# Nanobody swaps against a *Treponema phagedenis* Hpt domain

The target is the Hpt domain-containing protein from *Treponema phagedenis*, shown here as the modelled chain: MSMDKSTVLNASLALERLGGDTEIYDSLRKTFLEVYANDIEKSLKPVFSLPVSELFSDAEAAHVTHQLKGAALSIGAEKLGNLASEINNLLREQHTSTEQLIEQLTAMLNDLRKYYAQTRAALQA

The starting nanobody, with residues numbered sequentially along the chain: QVQLQESGGGLVQAGGSLRLSCAASGSISNIVYRGWYRQAPGKEREFVAAILKDGTLRYADSVKGRFTISRDNAKNTVYLQMNSLKPEDTAVYYCAVVLLLGGFRVYWGQGTQVTVSS

Predicted complex (target, then binder):
């Protein structure tokens, strides 16, 4: 099984995980686009409505990144899902912020915006 | 977890009608997909109909115009109205539900037999 974290959208991997059911997969892709709308700041409000330093103690930020990880991986959005996983792990492991952690998370959130837009574009193609 | 109970199957003459129900219970928040599939003896399971969270309806070509999917969100129940039944509709009918939790999770019912005699 390929574990390539750089893949934007791996439809065949996602289909394999669903037992090959193309109708369910097509419906999940549509649902993903509805849940994770174009404006990431609205769909992931708990992550983008607070200063980065406050995210390390925020349970909702951890919750929505966990949900994004699972939803993205379910449809084969490997880059987005793996980055959401890394962000979620960081938030769960750290309860106070340091200058280094704030810089790290800021860079990861910038990448999250990019991967999110890439994923939406791939699902719409 | 999630339990799905299909009902409404049975024996019916060709041209007749049946209404299937699938009630979901347990940890059922955030259902994003409800669907019906069927499996005839010796054949692979095939898609019949689905209703998505936003109300979008999907049907297999073989049932369009004869079958109607609907839902009652207050009862967490999805229905399949089957009209103008044909012997080739004979199968075990399964409901499927997808929840968005920590990912998309697919749940299947136990199935209900529909038999259409000529």
């Amino acid at each position: 099984m390929s574990m390539d974290k750089s893949t934007v959208l791996n439809a065949s991997l996602a289909l394999e995980r669903l037992g090959g059911d193309t109708e369910i997969y097509d419906s999940l892709r549509k649902t993903f686009l509805e849940v994770y709308a174009n404006d990431i700041e609205k769909s992931l409000k708990p992550v983008f409505s607070l200063p980065v330093s406050e995210l390390f103690s925020d349970a909702e930020a951890a919750h929505v990144t966990h949900q994004l990880k699972g939803a993205a991986l379910s449809i084969g959005a490997e880059k987005l899902g793996n980055l959401a996983s890394e962000i979620n792990n960081l938030l769960r492991e750290q309860h106070t912020s340091t200058e280094q952690l704030i810089e790290q998370l800021t860079a990861m959130l910038n990448d999250l915006r990019k991967y999110y837009a890439q994923t939406r574009a791939a699902l719409q193609a | 977890q999630v339990q799905l109970q299909e009902s409404g199957g049975g024996l019916v003459q060709a041209g007749g009608s049946l209404r299937l129900s699938c009630a979901a219970s347990g940890s059922i928040s955030n259902i994003v997909y409800r669907g019906w599939y069927r499996q005839a003896p010796g054949k692979e399971r095939e898609f019949v109909a689905a209703i998505l969270k936003d109300g979008t309806l999907r049907y297999a070509d073989s049932v369009k115009g004869r079958f109607t999917i609907s839902r009652d969100n207050a009862k967490n129940t999805v229905y399949l109205q089957m009209n103008s039944l044909k012997p080739e509709d004979t199968a075990v009918y399964y409901c499927a539900v997808v929840l968005l939790l920590g990912g998309f999770r697919v749940y299947w019912g136990q199935g209900t037999q529909v038999t259409v005699s000529s």

Everything below, structures and outcomes alike, is computed from a model's interface score, and no binding has been measured.

## Step 1: Arg58Asn + Gly102Phe

Arg58, in the binder's CDR2, forms a salt bridge with the target's Glu23. Gly102, in CDR3, just grazes His66, Gly70 and Ala71. One swap replaces a positive charge with a neutral amide; the other puts a bulky ring where there was no side chain. The pair is predicted to be very harmful, and the baseline stays as it was. The model no longer settles on a convincing way to dock, so there are no new contacts to read. Losing the charge opposite Glu23 may contribute, but the two swaps can't be separated.

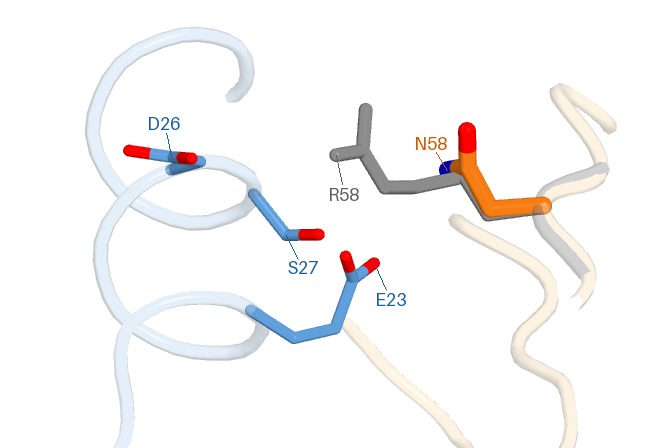
Close-up of Arg58Asn laid onto the earlier design's pose, with the old side chain gray, the new one orange and the target's Glu23, Asp26 and Ser27 blue. Throughout, dashed lines are the polar contacts of just the one model drawn; the text counts only contacts that most of the models share.

## Step 2: Leu100Asn + Phe104Ser

Both residues sit in CDR3. Leu100 rests against the target's Gln67, while Phe104 is buried among Leu28, Thr31, Ala71, Ser74 and Ile75, and its backbone hydrogen-bonds to Ser74. Both swaps trade a greasy side chain for a small polar one. By the model, this variant is far less likely to bind, and the baseline is kept. No reliable docked arrangement emerges. A short hydroxyl side chain can't fill the space of a phenylalanine ring, which is a plausible reason, though Leu100Asn may share the blame.

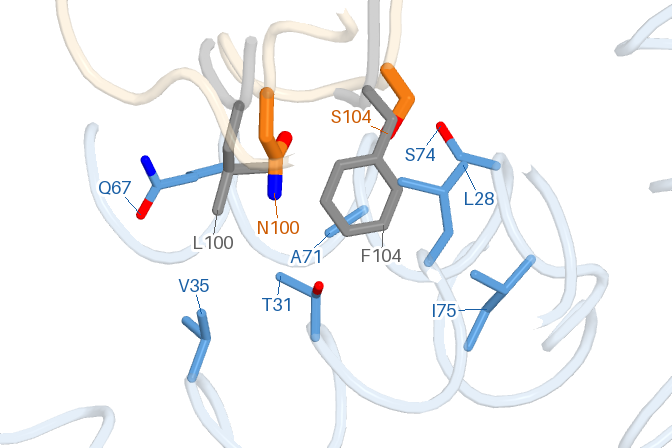
Close-up of Phe104Ser and Leu100Asn laid onto the earlier design's pose, near Leu28, Thr31, Val35, Gln67, Ala71, Ser74 and Ile75 of the target.

## Step 3: Tyr33Arg + Arg58Asp

Tyr33, in CDR1, packs against the target's Ile24 and Ser27. Arg58 still pairs with Glu23, and its swap reverses the charge. Together the swaps are predicted to improve binding by a large margin, and both go into the baseline. Asp58 now forms a salt bridge with Lys30 instead of Glu23. Arg33 packs on Ser27 and Thr31, despite lying near the like-charged Lys30. Elsewhere, Tyr37 gains a hydrogen bond to Ser27, and the backbone of Phe47 gains one to Glu23. The new charge pairing with Lys30 probably helps, but the contribution of each swap remains unknown.

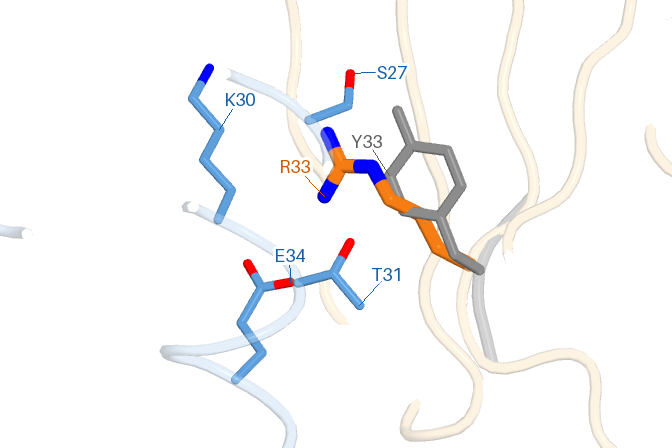
Close-up of Tyr33Arg, the old binder laid onto the new pose, with the target's Ser27, Lys30, Thr31 and Glu34.

## Step 4: Leu52Glu + Leu100Arg

In the new baseline, Leu52 of CDR2 packs against the target's Glu34, and Leu100 keeps its place on Gln67. Each leucine becomes a charged residue, one negative and one positive. The result ranks far worse, so neither swap is carried forward. The model finds no dependable pose. Glu52 would bring a negative charge towards Glu34, and repulsion there is a reasonable suspicion; the effect of Arg100 can't be told apart from it.

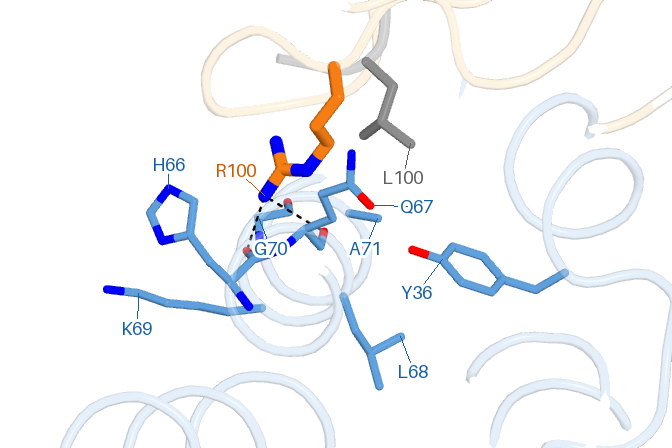
Close-up of Leu100Arg, with the target's Tyr36, His66, Gln67, Leu68, Lys69, Gly70 and Ala71.

## Step 5: Thr56Ala + Leu100Glu

Thr56, in CDR2, makes only a marginal contact with the target's Glu34, whereas Leu100 packs on Gln67. The first swap removes a hydroxyl; the second replaces a greasy side chain with a negative one. Binding is predicted to be severely impaired, and the baseline doesn't change. Again the docking falls apart in the model. Because Thr56 had little contact to lose, the charge at position 100 is the likelier problem, but this pair can't prove it.

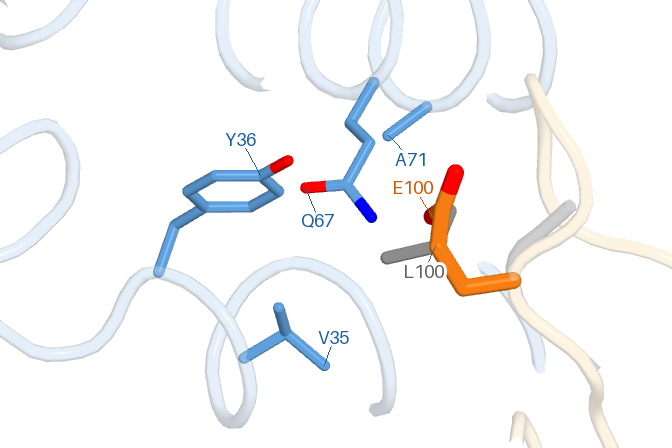
Close-up of Leu100Glu, with the target's Val35, Tyr36, Gln67 and Ala71.

## Step 6: Val32Leu + Phe104His

Val32, in CDR1, packs on the target's Thr31 and Val35. Phe104 fills its pocket between Leu28, Thr31, Phe32, Ala71, Ser74 and Ile75. One swap slightly enlarges an aliphatic side chain; the other keeps a ring but makes it smaller and more polar. This ranks far worse, leaving the baseline in place. No trustworthy pose remains. Histidine's polarity seems a poor match for such greasy surroundings, although Val32Leu could also contribute.

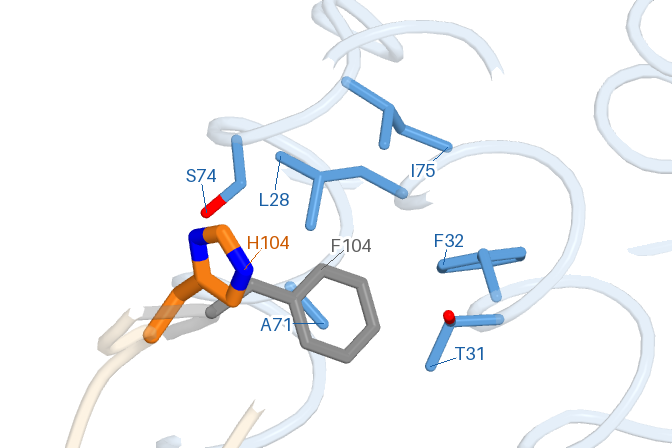
Close-up of Phe104His laid onto the earlier design's pose, with the target's Leu28, Thr31, Phe32, Ala71, Ser74 and Ile75.

## Step 7: Leu52Phe + Asp54Ser

Both positions are in CDR2. Leu52 packs on the target's Glu34, and Asp54 has no lasting contact. The swaps introduce an aromatic ring and remove a negative charge. By the model, the new design is much more likely to bind, and both swaps join the baseline. Phe52 reaches across Lys30, Thr31 and Glu34, while Ser54 hydrogen-bonds to Glu34. Arg33 also gains a hydrogen bond to Ser27. The broader ring offers more packing surface, a likely part of the gain, but one that can't be separated from the loss of Asp54.

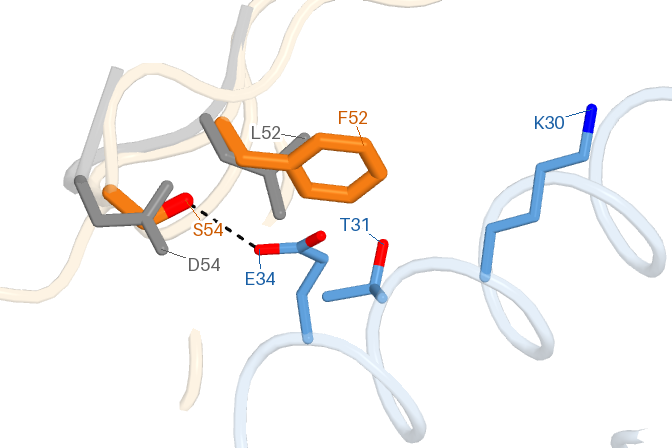
Close-up of Leu52Phe and Asp54Ser, with the target's Lys30, Thr31 and Glu34.

## Step 8: Asp58Ala + Phe104Gly

Asp58 holds its salt bridge with the target's Lys30, and Phe104 remains in its greasy pocket. Both swaps cut a side chain back, to a methyl group and to nothing. Together they are predicted to be very harmful, so the baseline holds. The model loses its grip on how the two proteins fit together. Glycine leaves the pocket empty and alanine can't pair with Lys30; either loss could matter.

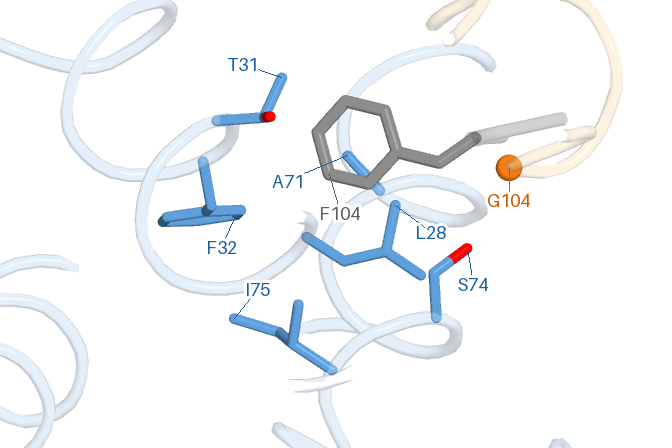
Close-up of Phe104Gly laid onto the earlier design's pose, with the target's Leu28, Thr31, Phe32, Ala71, Ser74 and Ile75.

## Step 9: Phe52Tyr + Ser54Asn

Phe52 packs on the target's Lys30, Thr31 and Glu34, next to Ser54 with its hydrogen bond to Glu34. The swaps add a hydroxyl to the ring and exchange a small polar side chain for a larger one. They are predicted to be harmless but no real gain, and the baseline is retained. Tyr52 packs on the same three residues, and Asn54 hydrogen-bonds to both the side chain and the backbone of Glu34. Such similar chemistry plausibly explains the level result.

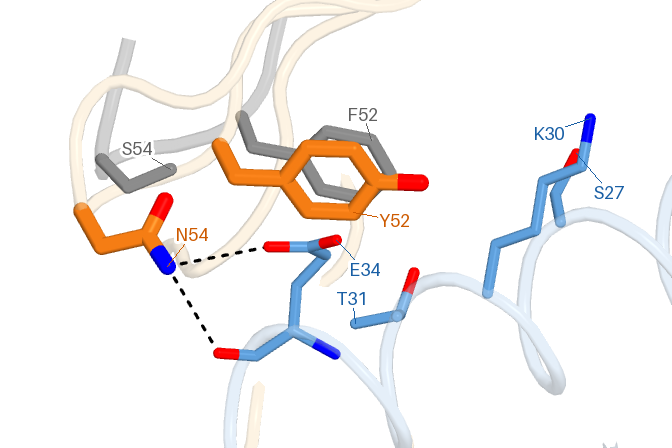
Close-up of Phe52Tyr and Ser54Asn, with the target's Ser27, Lys30, Thr31 and Glu34.

## Step 10: Leu100Ile + Phe104Trp

Leu100 packs on the target's Gln67, and Phe104 sits in its usual pocket. These are conservative swaps: one greasy side chain for its isomer, and one aromatic for a larger one. Even so, the variant ranks far worse and is set aside. Ile100 loses its steady contact. Trp104 keeps Leu28, Thr31, Phe32 and Ala71 but no longer packs on Ser74 or Ile75, though its backbone bond to Ser74 survives. Tryptophan may simply be too large to settle fully here.

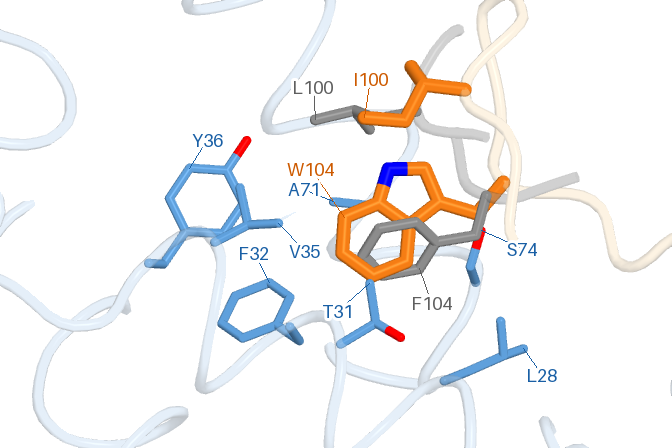
Close-up of Phe104Trp and Leu100Ile, with the target's Leu28, Thr31, Phe32, Val35, Tyr36, Ala71 and Ser74.

## Step 11: Phe52Tyr + Val98Ile

Phe52 still spans the target's Lys30, Thr31 and Glu34. Val98, in CDR3, packs on Leu28. The tyrosine swap returns, now beside a valine lengthened by one carbon. This pair is predicted to be helpful, and both swaps enter the baseline. Tyr52 keeps its predecessor's contacts, while Ile98 extends to Ser27, Leu28 and Thr31; Val32 gives up its packing on Thr31. The extra greasy reach of isoleucine is the likelier source of the gain, though it wasn't tested alone.

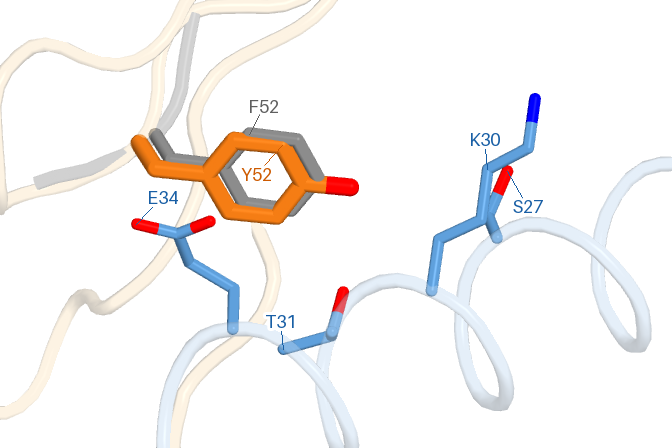
Close-up of Phe52Tyr, with the target's Ser27, Lys30, Thr31 and Glu34.

## Step 12: Ser54Lys + Phe104Met

Ser54 hydrogen-bonds to the target's Glu34, and Phe104 occupies the pocket around Leu28 and Ala71. The swaps bring in a positive charge and a flexible, non-aromatic side chain. Predicted binding drops sharply, and the baseline stands. No credible pose is left. Lysine's charge should suit Glu34, so the lost ring at 104 is the more natural suspect, but the pairing leaves this open.

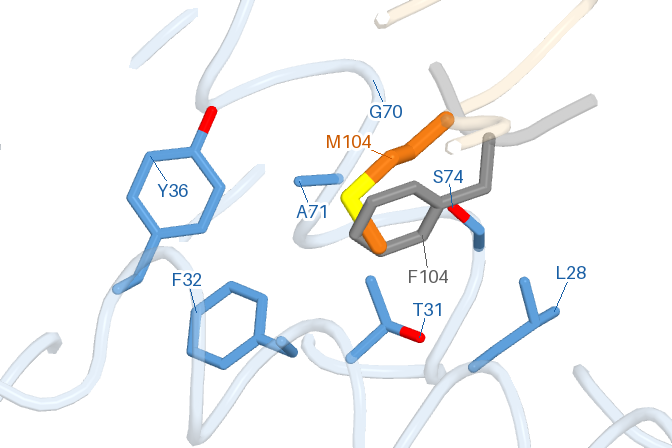
Close-up of Phe104Met, with the target's Leu28, Thr31, Phe32, Tyr36, Gly70, Ala71 and Ser74.

## Step 13: Ile98Tyr + Gly102Thr

Ile98 packs on the target's Ser27, Leu28 and Thr31, and Gly102 lightly touches His66, Gln67 and Gly70. Both CDR3 swaps add bulk and a hydroxyl. The variant ranks worse, and the baseline is unchanged. Tyr98 gains a hydrogen bond to Ser27 but loses Thr31, and Thr102 packs on His66. Nearby, Phe104 loses its backbone bond to Ser74, and Val106 its packing on Ile24. The added bulk may have shifted the loop.

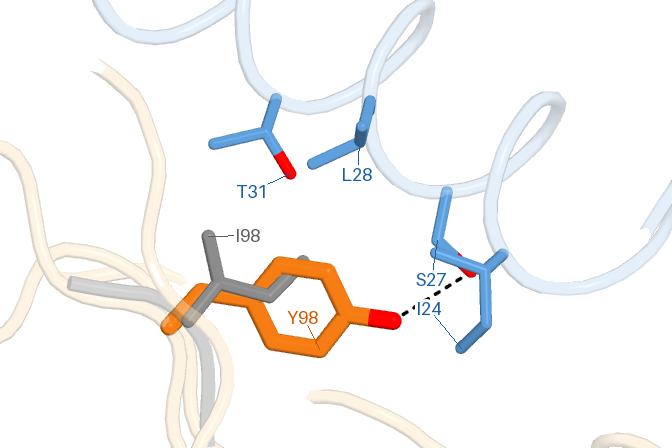
Close-up of Ile98Tyr, with the target's Ile24, Ser27, Leu28 and Thr31.

## Step 14: Val32Tyr + Ile98Val

Val32 packs on the target's Val35, and Ile98 on Ser27, Leu28 and Thr31. One swap installs a large aromatic; the other restores the original valine. By the model, this design is far less likely to bind, so the baseline is kept. Tyr32 finds no stable partner, Val98 only brushes Leu28, and the hydrogen bonds from Arg33 to Ser27 and from Phe47's backbone to Glu23 disappear. Since Val98 served in earlier baselines, the bulky Tyr32 is the likelier culprit.

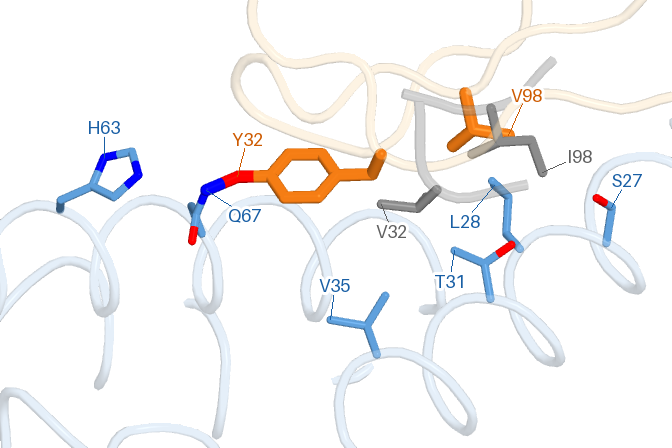
Close-up of Ile98Val and Val32Tyr, with the target's Ser27, Leu28, Thr31, Val35, His63 and Gln67.

## Step 15: Ser54Gln + Leu100Ala

Ser54 hydrogen-bonds to the target's Glu34, and Leu100 packs on Gln67. The swaps lengthen one polar side chain and trim one greasy one. The ranking hardly moves, and the baseline stays. Gln54 and Ala100 make only faint contact with Glu34 and Gln67, while the backbone of Gly102 gains a hydrogen bond to Gln67. That new bond may offset some of the lost contact.

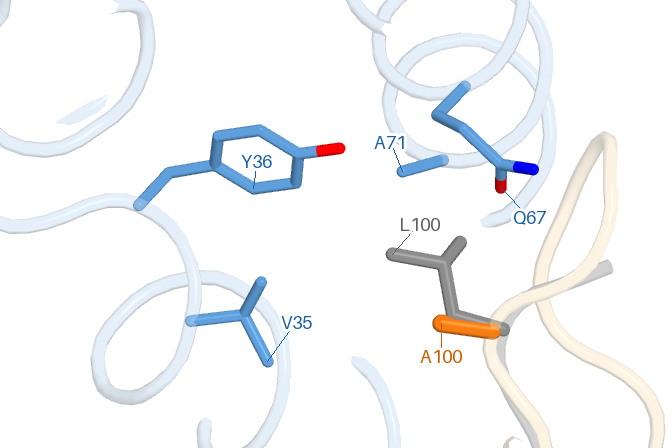
Close-up of Leu100Ala, with the target's Val35, Tyr36, Gln67 and Ala71.

## Step 16: Gly102Asn + Phe104Gln

Gly102 skims the target's His66, Gln67 and Gly70, and Phe104 fills the neighbouring pocket. Both become amides. Binding is predicted to be impaired, and neither swap is kept. Asn102 barely meets His66. Gln104 hydrogen-bonds to the backbone of Leu28 and keeps its own backbone bond to Ser74, but it no longer packs on Phe32, Ala71 or Ile75. A polar amide probably replaces the ring's greasy contacts poorly.

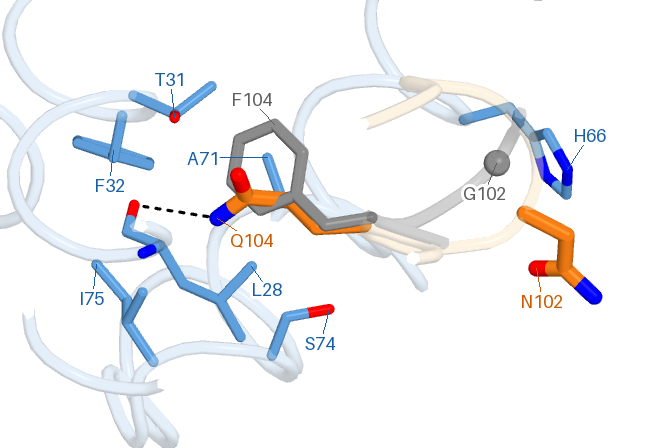
Close-up of Phe104Gln and Gly102Asn, with the target's Leu28, Thr31, Phe32, His66, Ala71, Ser74 and Ile75.

## Step 17: Tyr52Phe + Ser54Gly

Tyr52 packs on the target's Lys30, Thr31 and Glu34, and Ser54 hydrogen-bonds to Glu34. The swaps remove the ring's hydroxyl and the whole serine side chain. The model sees no meaningful difference, and the baseline stands. Phe52 keeps all three packing contacts, while Gly54 has no steady one. The ring's preserved packing may explain why so little changes.

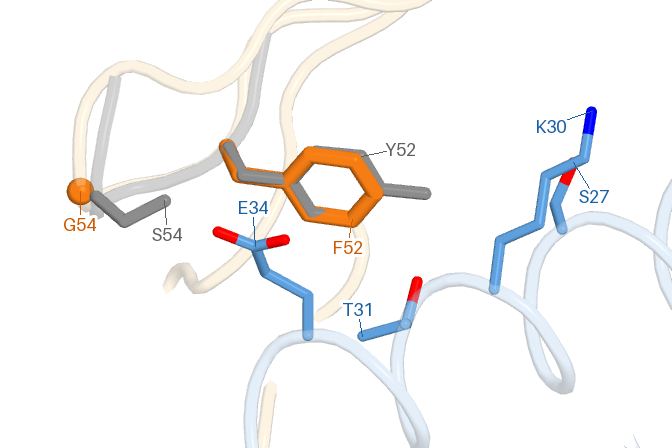
Close-up of Tyr52Phe and Ser54Gly, with the target's Ser27, Lys30, Thr31 and Glu34.

## The final design

The best-ranked design is the one from step 11, predicted to be far better than the start. It carries Tyr33Arg, Leu52Tyr, Asp54Ser, Arg58Asp and Val98Ile: QVQLQESGGGLVQAGGSLRLSCAASGSISNIVRRGWYRQAPGKEREFVAAIYKSGTLDYADSVKGRFTISRDNAKNTVYLQMNSLKPEDTAVYYCAVILLLGGFRVYWGQGTQVTVSS

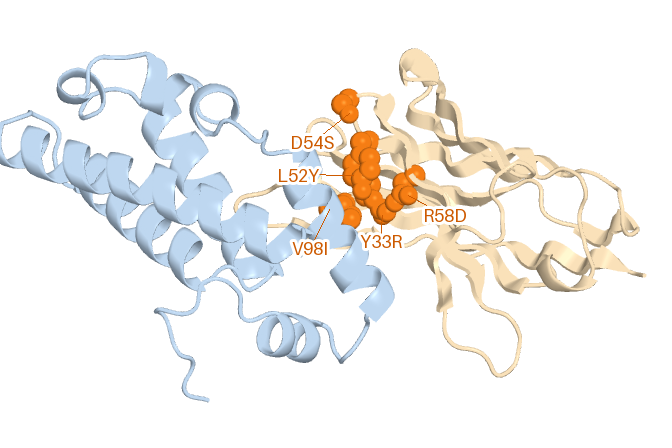
The whole final complex, with the target pale blue, the binder pale orange and the side chains that differ from the start shown as orange spheres.

## What this target wants from a binder

The predictions favor a large, greasy aromatic at position 104, set among the target's Leu28, Thr31, Phe32, Ala71, Ser74 and Ile75. Phenylalanine outranks every variant with serine, histidine, glycine, tryptophan, methionine or glutamine there, though each came with a second swap.

At position 52, a phenylalanine or tyrosine ring lying across Lys30, Thr31 and Glu34 is favored, with little to choose between them. Position 98 seems to suit a medium-sized aliphatic, and isoleucine reaches further than valine. At position 58, aspartate can pair with Lys30; it arrived alongside Arg33, so the two are best kept together.

Position 54 is forgiving: serine, asparagine, glutamine and glycine all appear in similarly ranked designs, so its hydrogen bond to Glu34 looks dispensable. Position 100 tolerates alanine in one pairing, so leucine isn't strictly required, but the variants with a charge there fared badly.

The features to avoid, with the doubt that paired swaps leave, are polar or undersized replacements at 104, a negative charge at 52 near Glu34, a bulky aromatic at 32, and added side chains at 102, where no variant improved on glycine.